The starting design was a 90-residue minibinder, modelled against an RNase H type-1 domain-containing protein from Lentibacillus with its third helix making most of the contacts.

Target sequence: MRQKSSKKPVPALPDFWGRSKEPIEKEYKDWIYNQYFSRDVLTIYCDASVNAQKKMAAGFCYVYNGTVTKKYQLINKTRDCSISVFAEIIAIISALKKFPQNVRGSYSSVLIYSDLDYIDNILTQRTSFKNTCLKRAQKELIFTFEQTSRQHPNTKVDISPLTRNQKKHNPFLKAAHNAARELIT

Starting binder: MVDLARELGRRDPGQVRYRRSFIDEVLRFRWEEASPIERRAAEWRIDVVREAAAEMGVEPPPATLEGARRFLRSLTPSDLERLGRAIASL

Predicted complex (target, then binder):
Amino acid sequence: MRQKSSKKPVPALPDFWGRSKEPIEKEYKDWIYNQYFSRDVLTIYCDASVNAQKKMAAGFCYVYNGTVTKKYQLINKTRDCSISVFAEIIAIISALKKFPQNVRGSYSSVLIYSDLDYIDNILTQRTSFKNTCLKRAQKELIFTFEQTSRQHPNTKVDISPLTRNQKKHNPFLKAAHNAARELIT
Amino acid sequence: MVDLARELGRRDPGQVRYRRSFIDEVLRFRWEEASPIERRAAEWRIDVVREAAAEMGVEPPPATLEGARRFLRSLTPSDLERLGRAIASL
């Protein structure tokens, strides 16, 4: 016979993992909750999808001040640019351009998480592309990042890769994934 | 299901935010039984109440649980509604 537990009320935490079948480490949950409750840092998860018909879309999850905001957009492409790396770069460019209108607030930092493991190499030009549209996208990304930093002198803007452990069980990355996929399916 | 967000001036129908229980969670919180992250959540709610008070043109309460509770209990039903709208717009 199942006995009903008597528990004192505590403030509800959002249950981002209610259907997870695996245990999730406390330190990881805390890292997610600290992003959610932050009034100082706007965290943005970018992801992109390319389907079998070579349609591309970006998905975004903005996390700030107890609010999760999902956005998506189609990525216009040439025939030669229907690849995931291009789509991810365009997604980051869009987040850099649009975060002020998508999330209002008094945040002093913006942290953009990318699913590209080597995004740092792209930003520092240690990656060299042969593909012309990837070359253009890289140049546009670097220009946009520098321009955004100048346009927001009181706001620290950073772009960071996610580690494999940071991707696993990440509800905000999953929201960005789902937003992009819904748009092109 | 997103009517509250529209009524409170929200422009993005994909945004999900629970605000209506916000005040109740400040009033019910048990500091002694809470984990560190639950205390972090309470501190966040207190900060939001303080910002919302300032937007109403009212002196913000102290940044303590008891200060926030005294403030919330002192409000008329009309002022509680105004506070709720300010919280939702943040």

All structures and outcomes here came from prediction, not from measurement.

On that helix, binder W44 lay against target F37, R39, N65 and G66 and hydrogen-bonded to N65. Binder I37 met target Y33, binder R40 and A41 rested on target F37, and binder D47 and E51 engaged target R39, the latter through a salt bridge. Binder Q15 and R19 reached T67 on a target strand, while binder E25, E38 and R45 touched the target's N-terminal loop at A12 and L13.

## Mutant 1: R19Q

The loop replacement R19Q was neither favored nor disfavored by the calculation. Arginine had hydrogen-bonded to target T67, whereas glutamine found no lasting partner. The binder shifted, bringing its L4 onto target P14 and F16 and its D3 near the like charge of target D15. Gains and losses may have cancelled, and the starting design remained the incumbent.

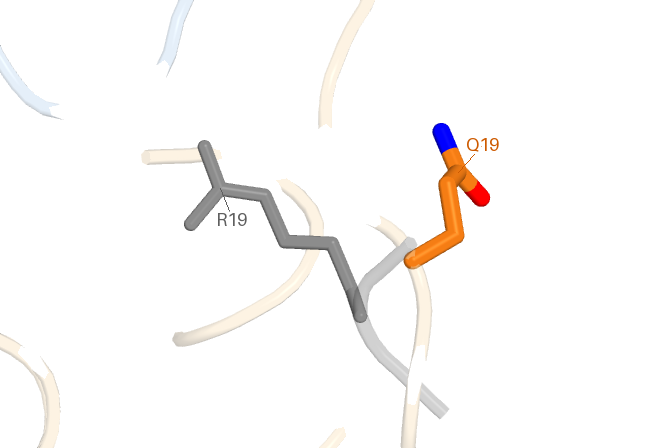
R19Q, with the old binder laid onto the new pose, old side chain gray and new orange; target residues, blue in close-ups, are too distant to appear here. Dashes in these pictures mark polar contacts in a single prediction; a bond that most other predictions lack is treated as absent in the text.

## Mutant 2: V48A

V48A, in helix 3, left the calculation indifferent and was not kept. Valine had only grazed target R39 and N65, so alanine probably gave up little by falling out of reach. The pose moved, and binder V2 formed a backbone hydrogen bond with target D15.

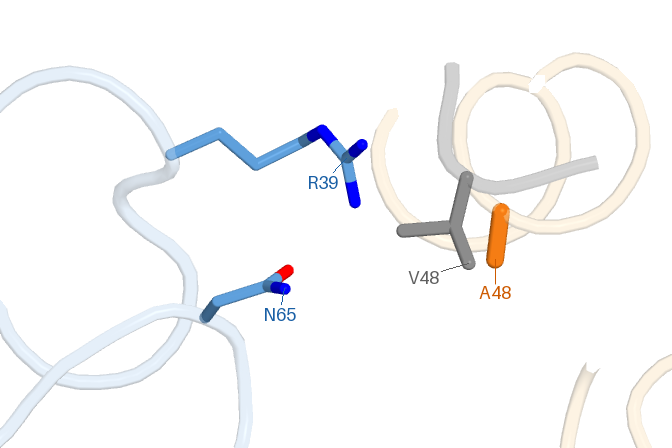
V48A beside target R39 and N65.

## Mutant 3: E25M and W44Q

The calculation strongly disfavored E25M with W44Q. In the incumbent, E25 on helix 2 had touched target A12, and W44 had spanned the patch around target F37 and N65. The mutant could not be placed reliably. Glutamine can hydrogen-bond but lacks tryptophan's broad ring, a plausible cause, although the two replacements were not separated.

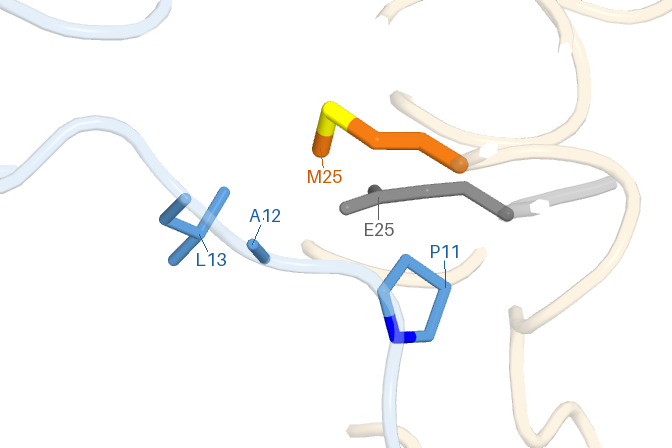
E25M laid onto the earlier pose, with target P11, A12 and L13.

## Mutant 4: F29L and P77V

Together, F29L and P77V were heavily disfavored. Neither F29, in a binder loop, nor P77, in helix 5, had held a persistent contact with the target, yet the mutant had no dependable pose. The contacts did not explain this; an effect on the binder's own fold was one possibility.

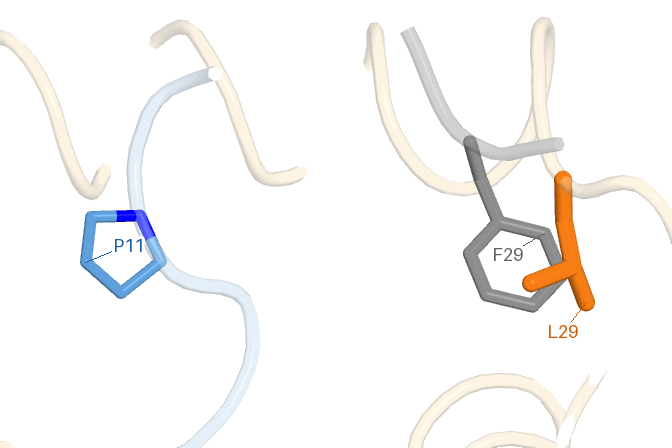
F29L near target P11.

## Mutant 5: D12Y and E38W

Pairing D12Y with E38W was also strongly disfavored. The binder's loop residue D12 had no regular partner, while E38 on helix 3 had rested against target L13. A bulky tryptophan might have crowded the target's N-terminal loop, but the mutant's placement was too uncertain to show this, and D12Y could have contributed.

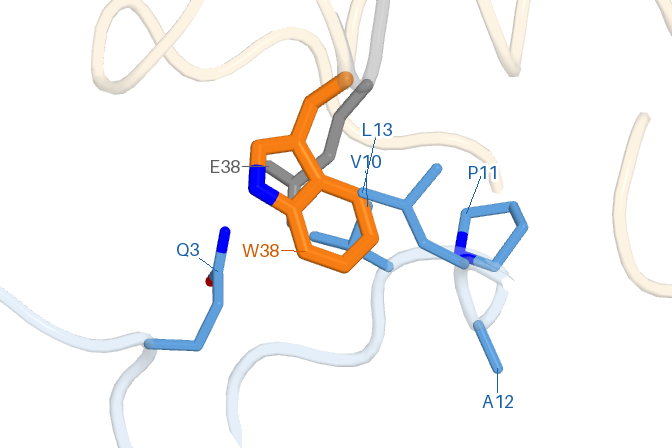
E38W with target Q3, V10, P11, A12 and L13.

## Mutant 6: D12L and R30I

D12L with R30I was disfavored by a wide margin. Neither loop residue had consistently touched the target, and no convincing complex emerged for the mutant, so the contacts offered no explanation. Both replacements traded charge for hydrophobic surface, which can be costly in a loop facing water.

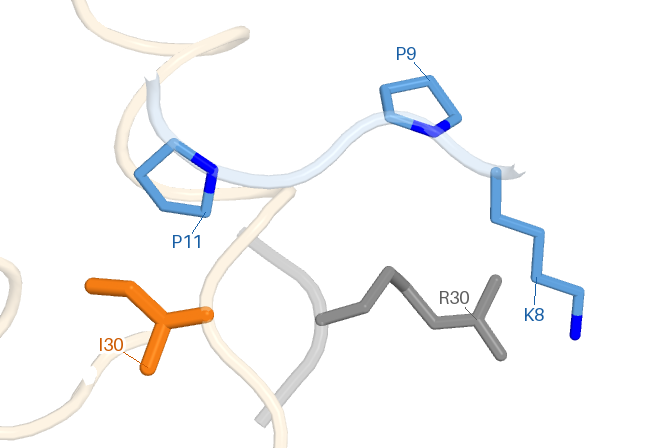
R30I laid onto the earlier pose, with target K8, P9 and P11.

## Mutant 7: R30M and R45Y

The calculation sharply disfavored R30M combined with R45Y. Binder R30 had no stable contact, but R45 on helix 3 had hydrogen-bonded to the backbone of target A12. Tyrosine may have been unable to reproduce the reach of that flexible donor, though with two replacements and no trustworthy pose the cause stayed open. The starting design was still the incumbent.

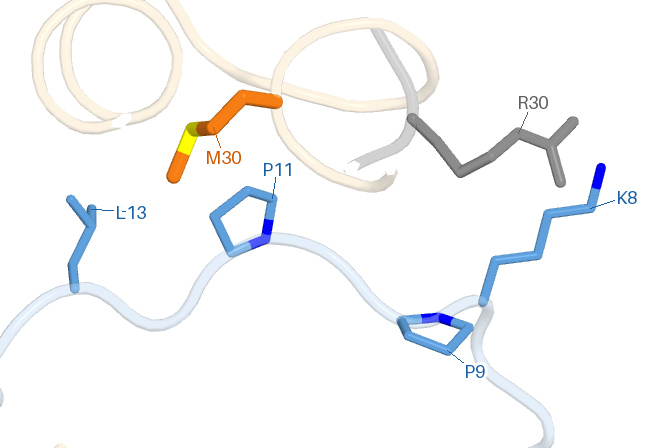
R30M laid onto the earlier pose, with target K8, P9, P11 and L13.

## Mutant 8: A34M

The loop replacement A34M was strongly favored by the calculation. Alanine had made no lasting contact, whereas methionine lay against target V10 and P11. Its long, flexible, nonpolar side chain seemed well suited to these small hydrophobic residues.

The pose adjusted as well: binder R28 met target K7, binder F29 met target V10, and binder R30 formed a backbone-to-backbone hydrogen bond with target P9. One side chain had apparently helped recruit a whole stretch of the target's loop. This mutant became the incumbent.

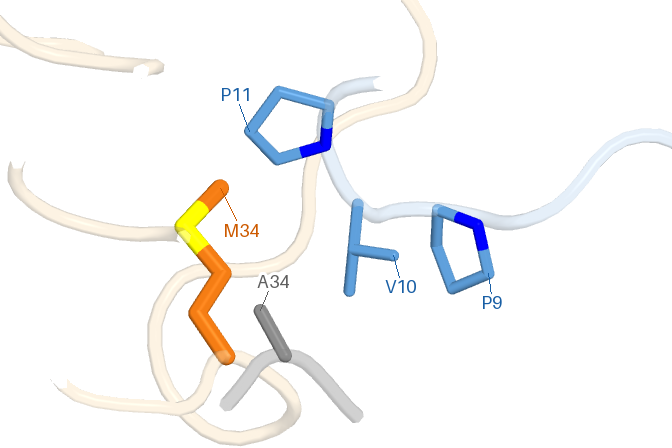
A34M with target P9, V10 and P11.

## Mutant 9: F29V

Against the new incumbent, F29V was strongly disfavored. The phenylalanine ring had covered target V10 and P11, and valine kept neither contact. As the binder shifted, its R28 left target K7 and its R30 lost the backbone bond to target P9. A short, branched side chain probably lacked the reach to support this arrangement.

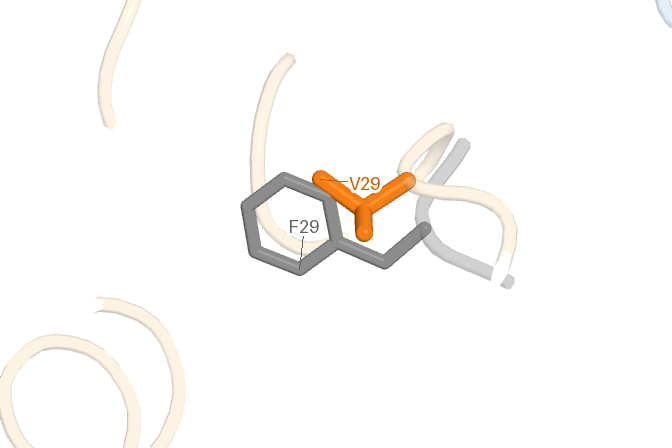
F29V, with the old binder laid onto the new pose and no target residue near enough to draw.

## Mutant 10: F29M and E33R

The calculation favored F29M together with E33R. Methionine at binder position 29 kept the contact with target P11, though not V10, suggesting that a long nonpolar chain could stand in for the ring. In the same loop, E33 had leaned on target P9, while arginine only brushed V10.

In the shifted pose, binder R28 left target K7, but binder M1 met target D15 and binder V2 made backbone hydrogen bonds with target L13 and D15. Neither replacement could be credited alone, and both were carried forward with A34M.

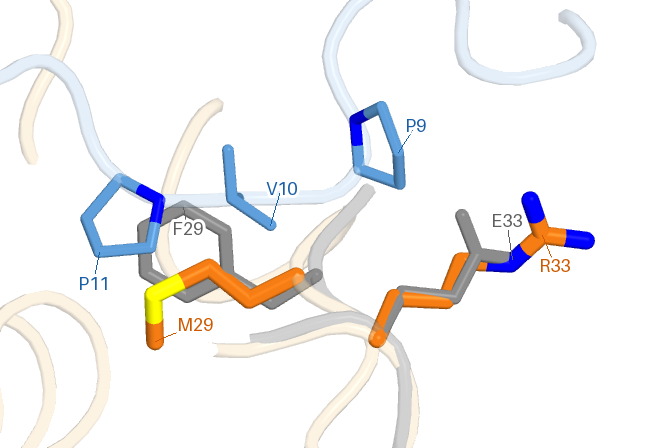
F29M and E33R with target P9, V10 and P11.

## Mutant 11: G14A and I37G

G14A with I37G was heavily disfavored. G14, in the binder's strand, had paired its backbone with target K70, and I37 on helix 3 had sat against target D30 and Y33. The mutant had no reliable placement. An added methyl group might have disturbed the strand pairing, while glycine removes a packing surface and tends to destabilize helices; either could have been responsible.

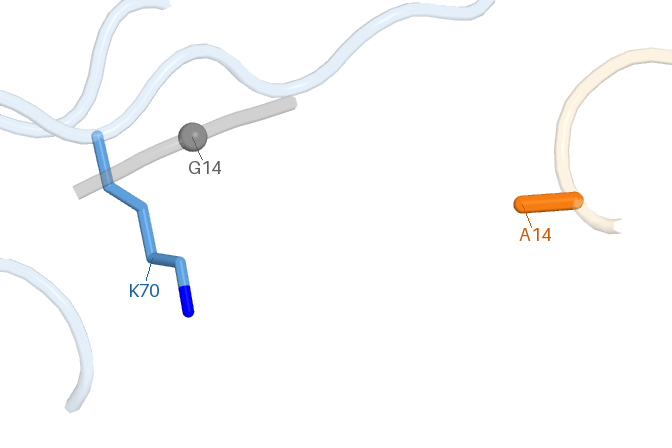
G14A laid onto the earlier pose, with target K70.

## Mutant 12: A5M and L27F

The pair A5M and L27F was disfavored by a large margin. A5 on helix 1 had nestled against target F16 and W17 while bonding to the backbone of target D15. Methionine kept none of this, the pose moved, and binder M1 and V2 lost their hold on D15. Position 27, in helix 2, had no regular target contact in either form. Excess bulk at position 5 was therefore the likelier, though unproven, cause.

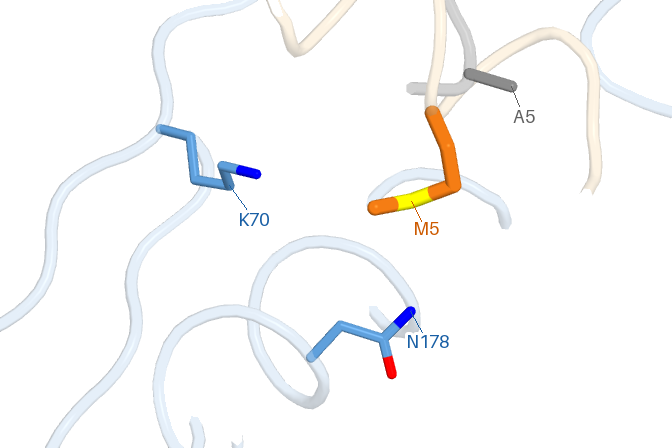
A5M, with the old binder laid onto the new pose, near target K70 and N178.

## Mutant 13: L4P and W44L

The calculation strongly disfavored L4P with W44L. Binder L4 had contacted target P14 and F16 and bonded to the backbone of target D15, while W44 had occupied its patch by target F37 and N65. No credible pose remained. Proline lacks a backbone amide hydrogen, and leucine has neither tryptophan's breadth nor its side-chain donor, so both were plausible liabilities.

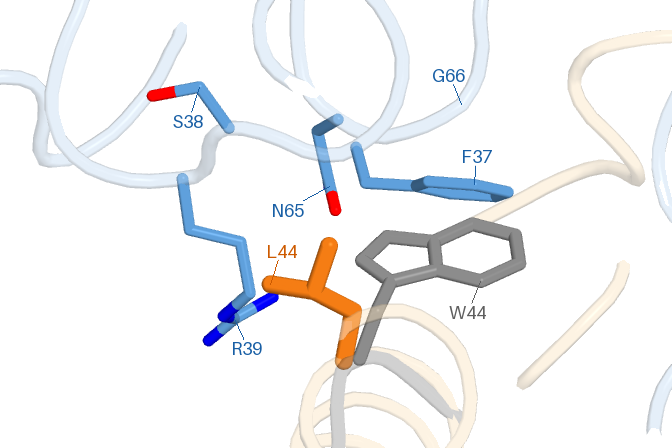
W44L laid onto the earlier pose, with target F37, S38, R39, N65 and G66.

## Mutant 14: R19N

On its own, R19N was strongly disfavored. In this incumbent, binder R19 hydrogen-bonded to the backbone of target N65. The shorter asparagine had no consistent partner, and binder V2 also lost its bonds to target L13 and D15. Since R19Q had been neutral in the starting design, the cost may have depended on side-chain length, on the changed pose, or on both.

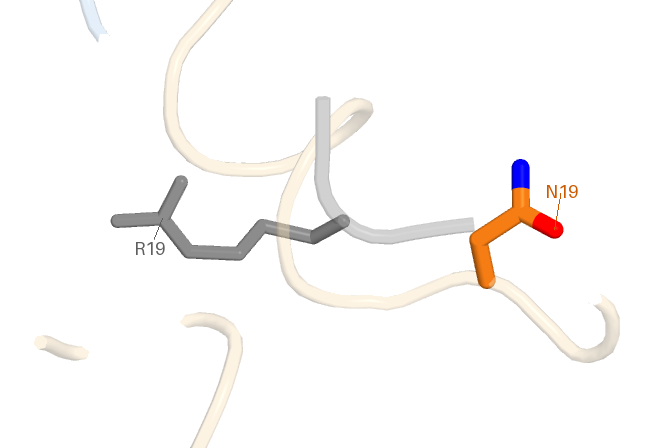
R19N, with the old binder laid onto the new pose and no target residue within drawing range.

## Mutant 15: M1L and D47Q

The calculation showed no clear preference between the incumbent and M1L with D47Q. Binder M1 had touched target D15, and D47 on helix 3 had touched target R39. Both contacts disappeared in a different pose. They may have been dispensable, or the rearrangement may have compensated. The incumbent stayed.

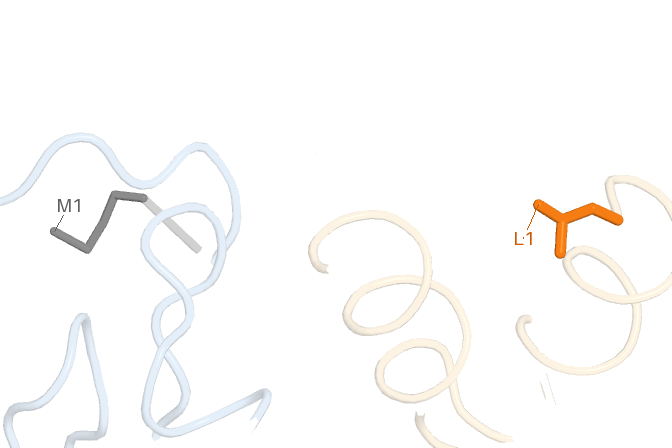
M1L, with the old binder laid onto the new pose and no target residue close enough to show.

## Mutant 16: W44F

W44F was heavily disfavored by the calculation. Phenylalanine still lay against target F37, N65 and G66, but lost the contact with R39 and the hydrogen bond to N65. Binder I37 picked up target N34, while binder M1 and V2 lost contacts with the target's N-terminal loop. This single replacement suggested that aromatic character was insufficient here, and that tryptophan's larger ring, its NH donor, or both mattered.

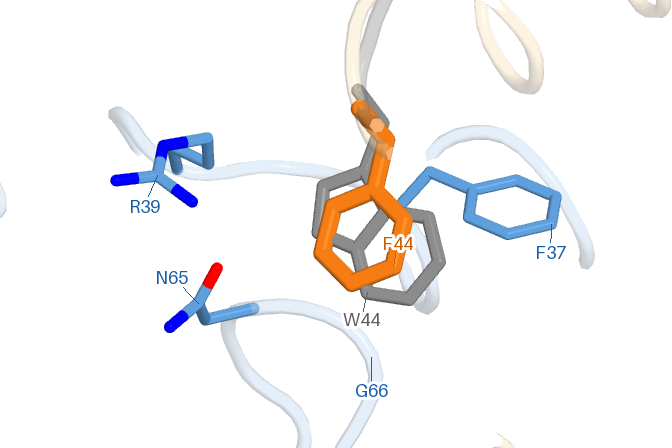
W44F with target F37, R39, N65 and G66.

## Mutant 17: R33E and V48L

R33E with V48L was favored by the calculation and became the incumbent. Arginine had only skimmed target V10, and the restored glutamate settled back onto target P9. Leucine at position 48 remained marginal, just reaching target N65. Binder E25 gained a hydrogen bond to the backbone of target A12, and binder R28 met target K7 and bonded to the backbone of K8, while binder Q15 lost a hydrogen bond to target T69.

Glutamate may have suited this lysine-bearing loop better than arginine did, which would suggest that F29M drove the earlier gain. However, position 33 was never changed alone, and V48L could have contributed.

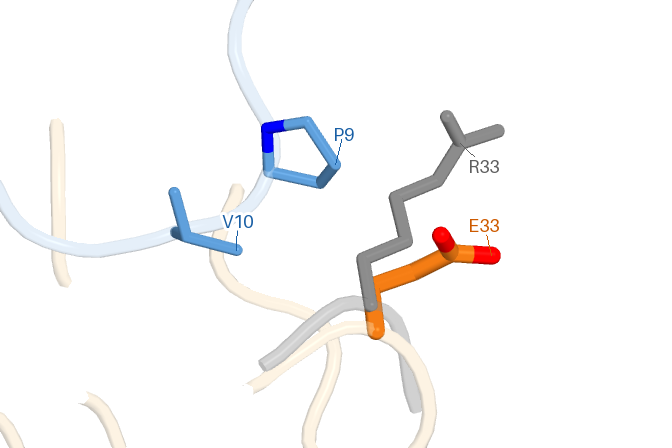
R33E with target P9 and V10.

## What the predictions favored

The best design was mutant 17, which carried F29M, A34M and V48L relative to the start. The calculation strongly favored it over the starting design, and its interface was predicted with confidence.

Final binder: MVDLARELGRRDPGQVRYRRSFIDEVLRMRWEEMSPIERRAAEWRIDLVREAAAEMGVEPPPATLEGARRFLRSLTPSDLERLGRAIASL

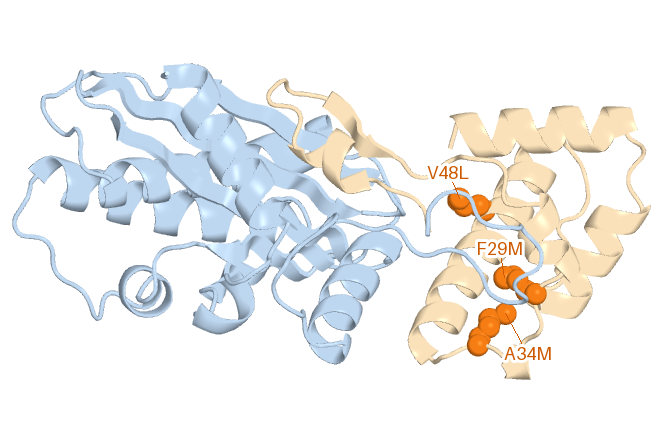
The whole final complex, with the target pale blue, the binder pale orange and side chains that differ from the start as orange spheres.

The predictions favored long nonpolar side chains facing target P9, V10 and P11. Methionine at binder position 34 gave the clearest gain, and position 29 accommodated phenylalanine or methionine. On helix 3, they favored tryptophan at position 44, combining broad packing around target F37 and R39 with a hydrogen bond to N65. Arginine at position 19 was preferred to asparagine once it reached the target's backbone.

Backbone pairing also carried much of the modelled interface. Binder V2, L4 and A5 paired with target D15, binder R30 with target P9, and binder G14, V16 and Y18 with target K70, V68 and G66, respectively. Small residues at binder positions 5 and 14 and hydrophobic ones at 4 and 37 appeared worth preserving, although that evidence came only from double replacements.

The predictions argued most directly against valine at binder position 29, asparagine at 19 and phenylalanine at 44. More tentatively, they disfavored making the binder's charged residues D12, E25, R30, E38 and R45 hydrophobic or aromatic, even where no target contact was evident.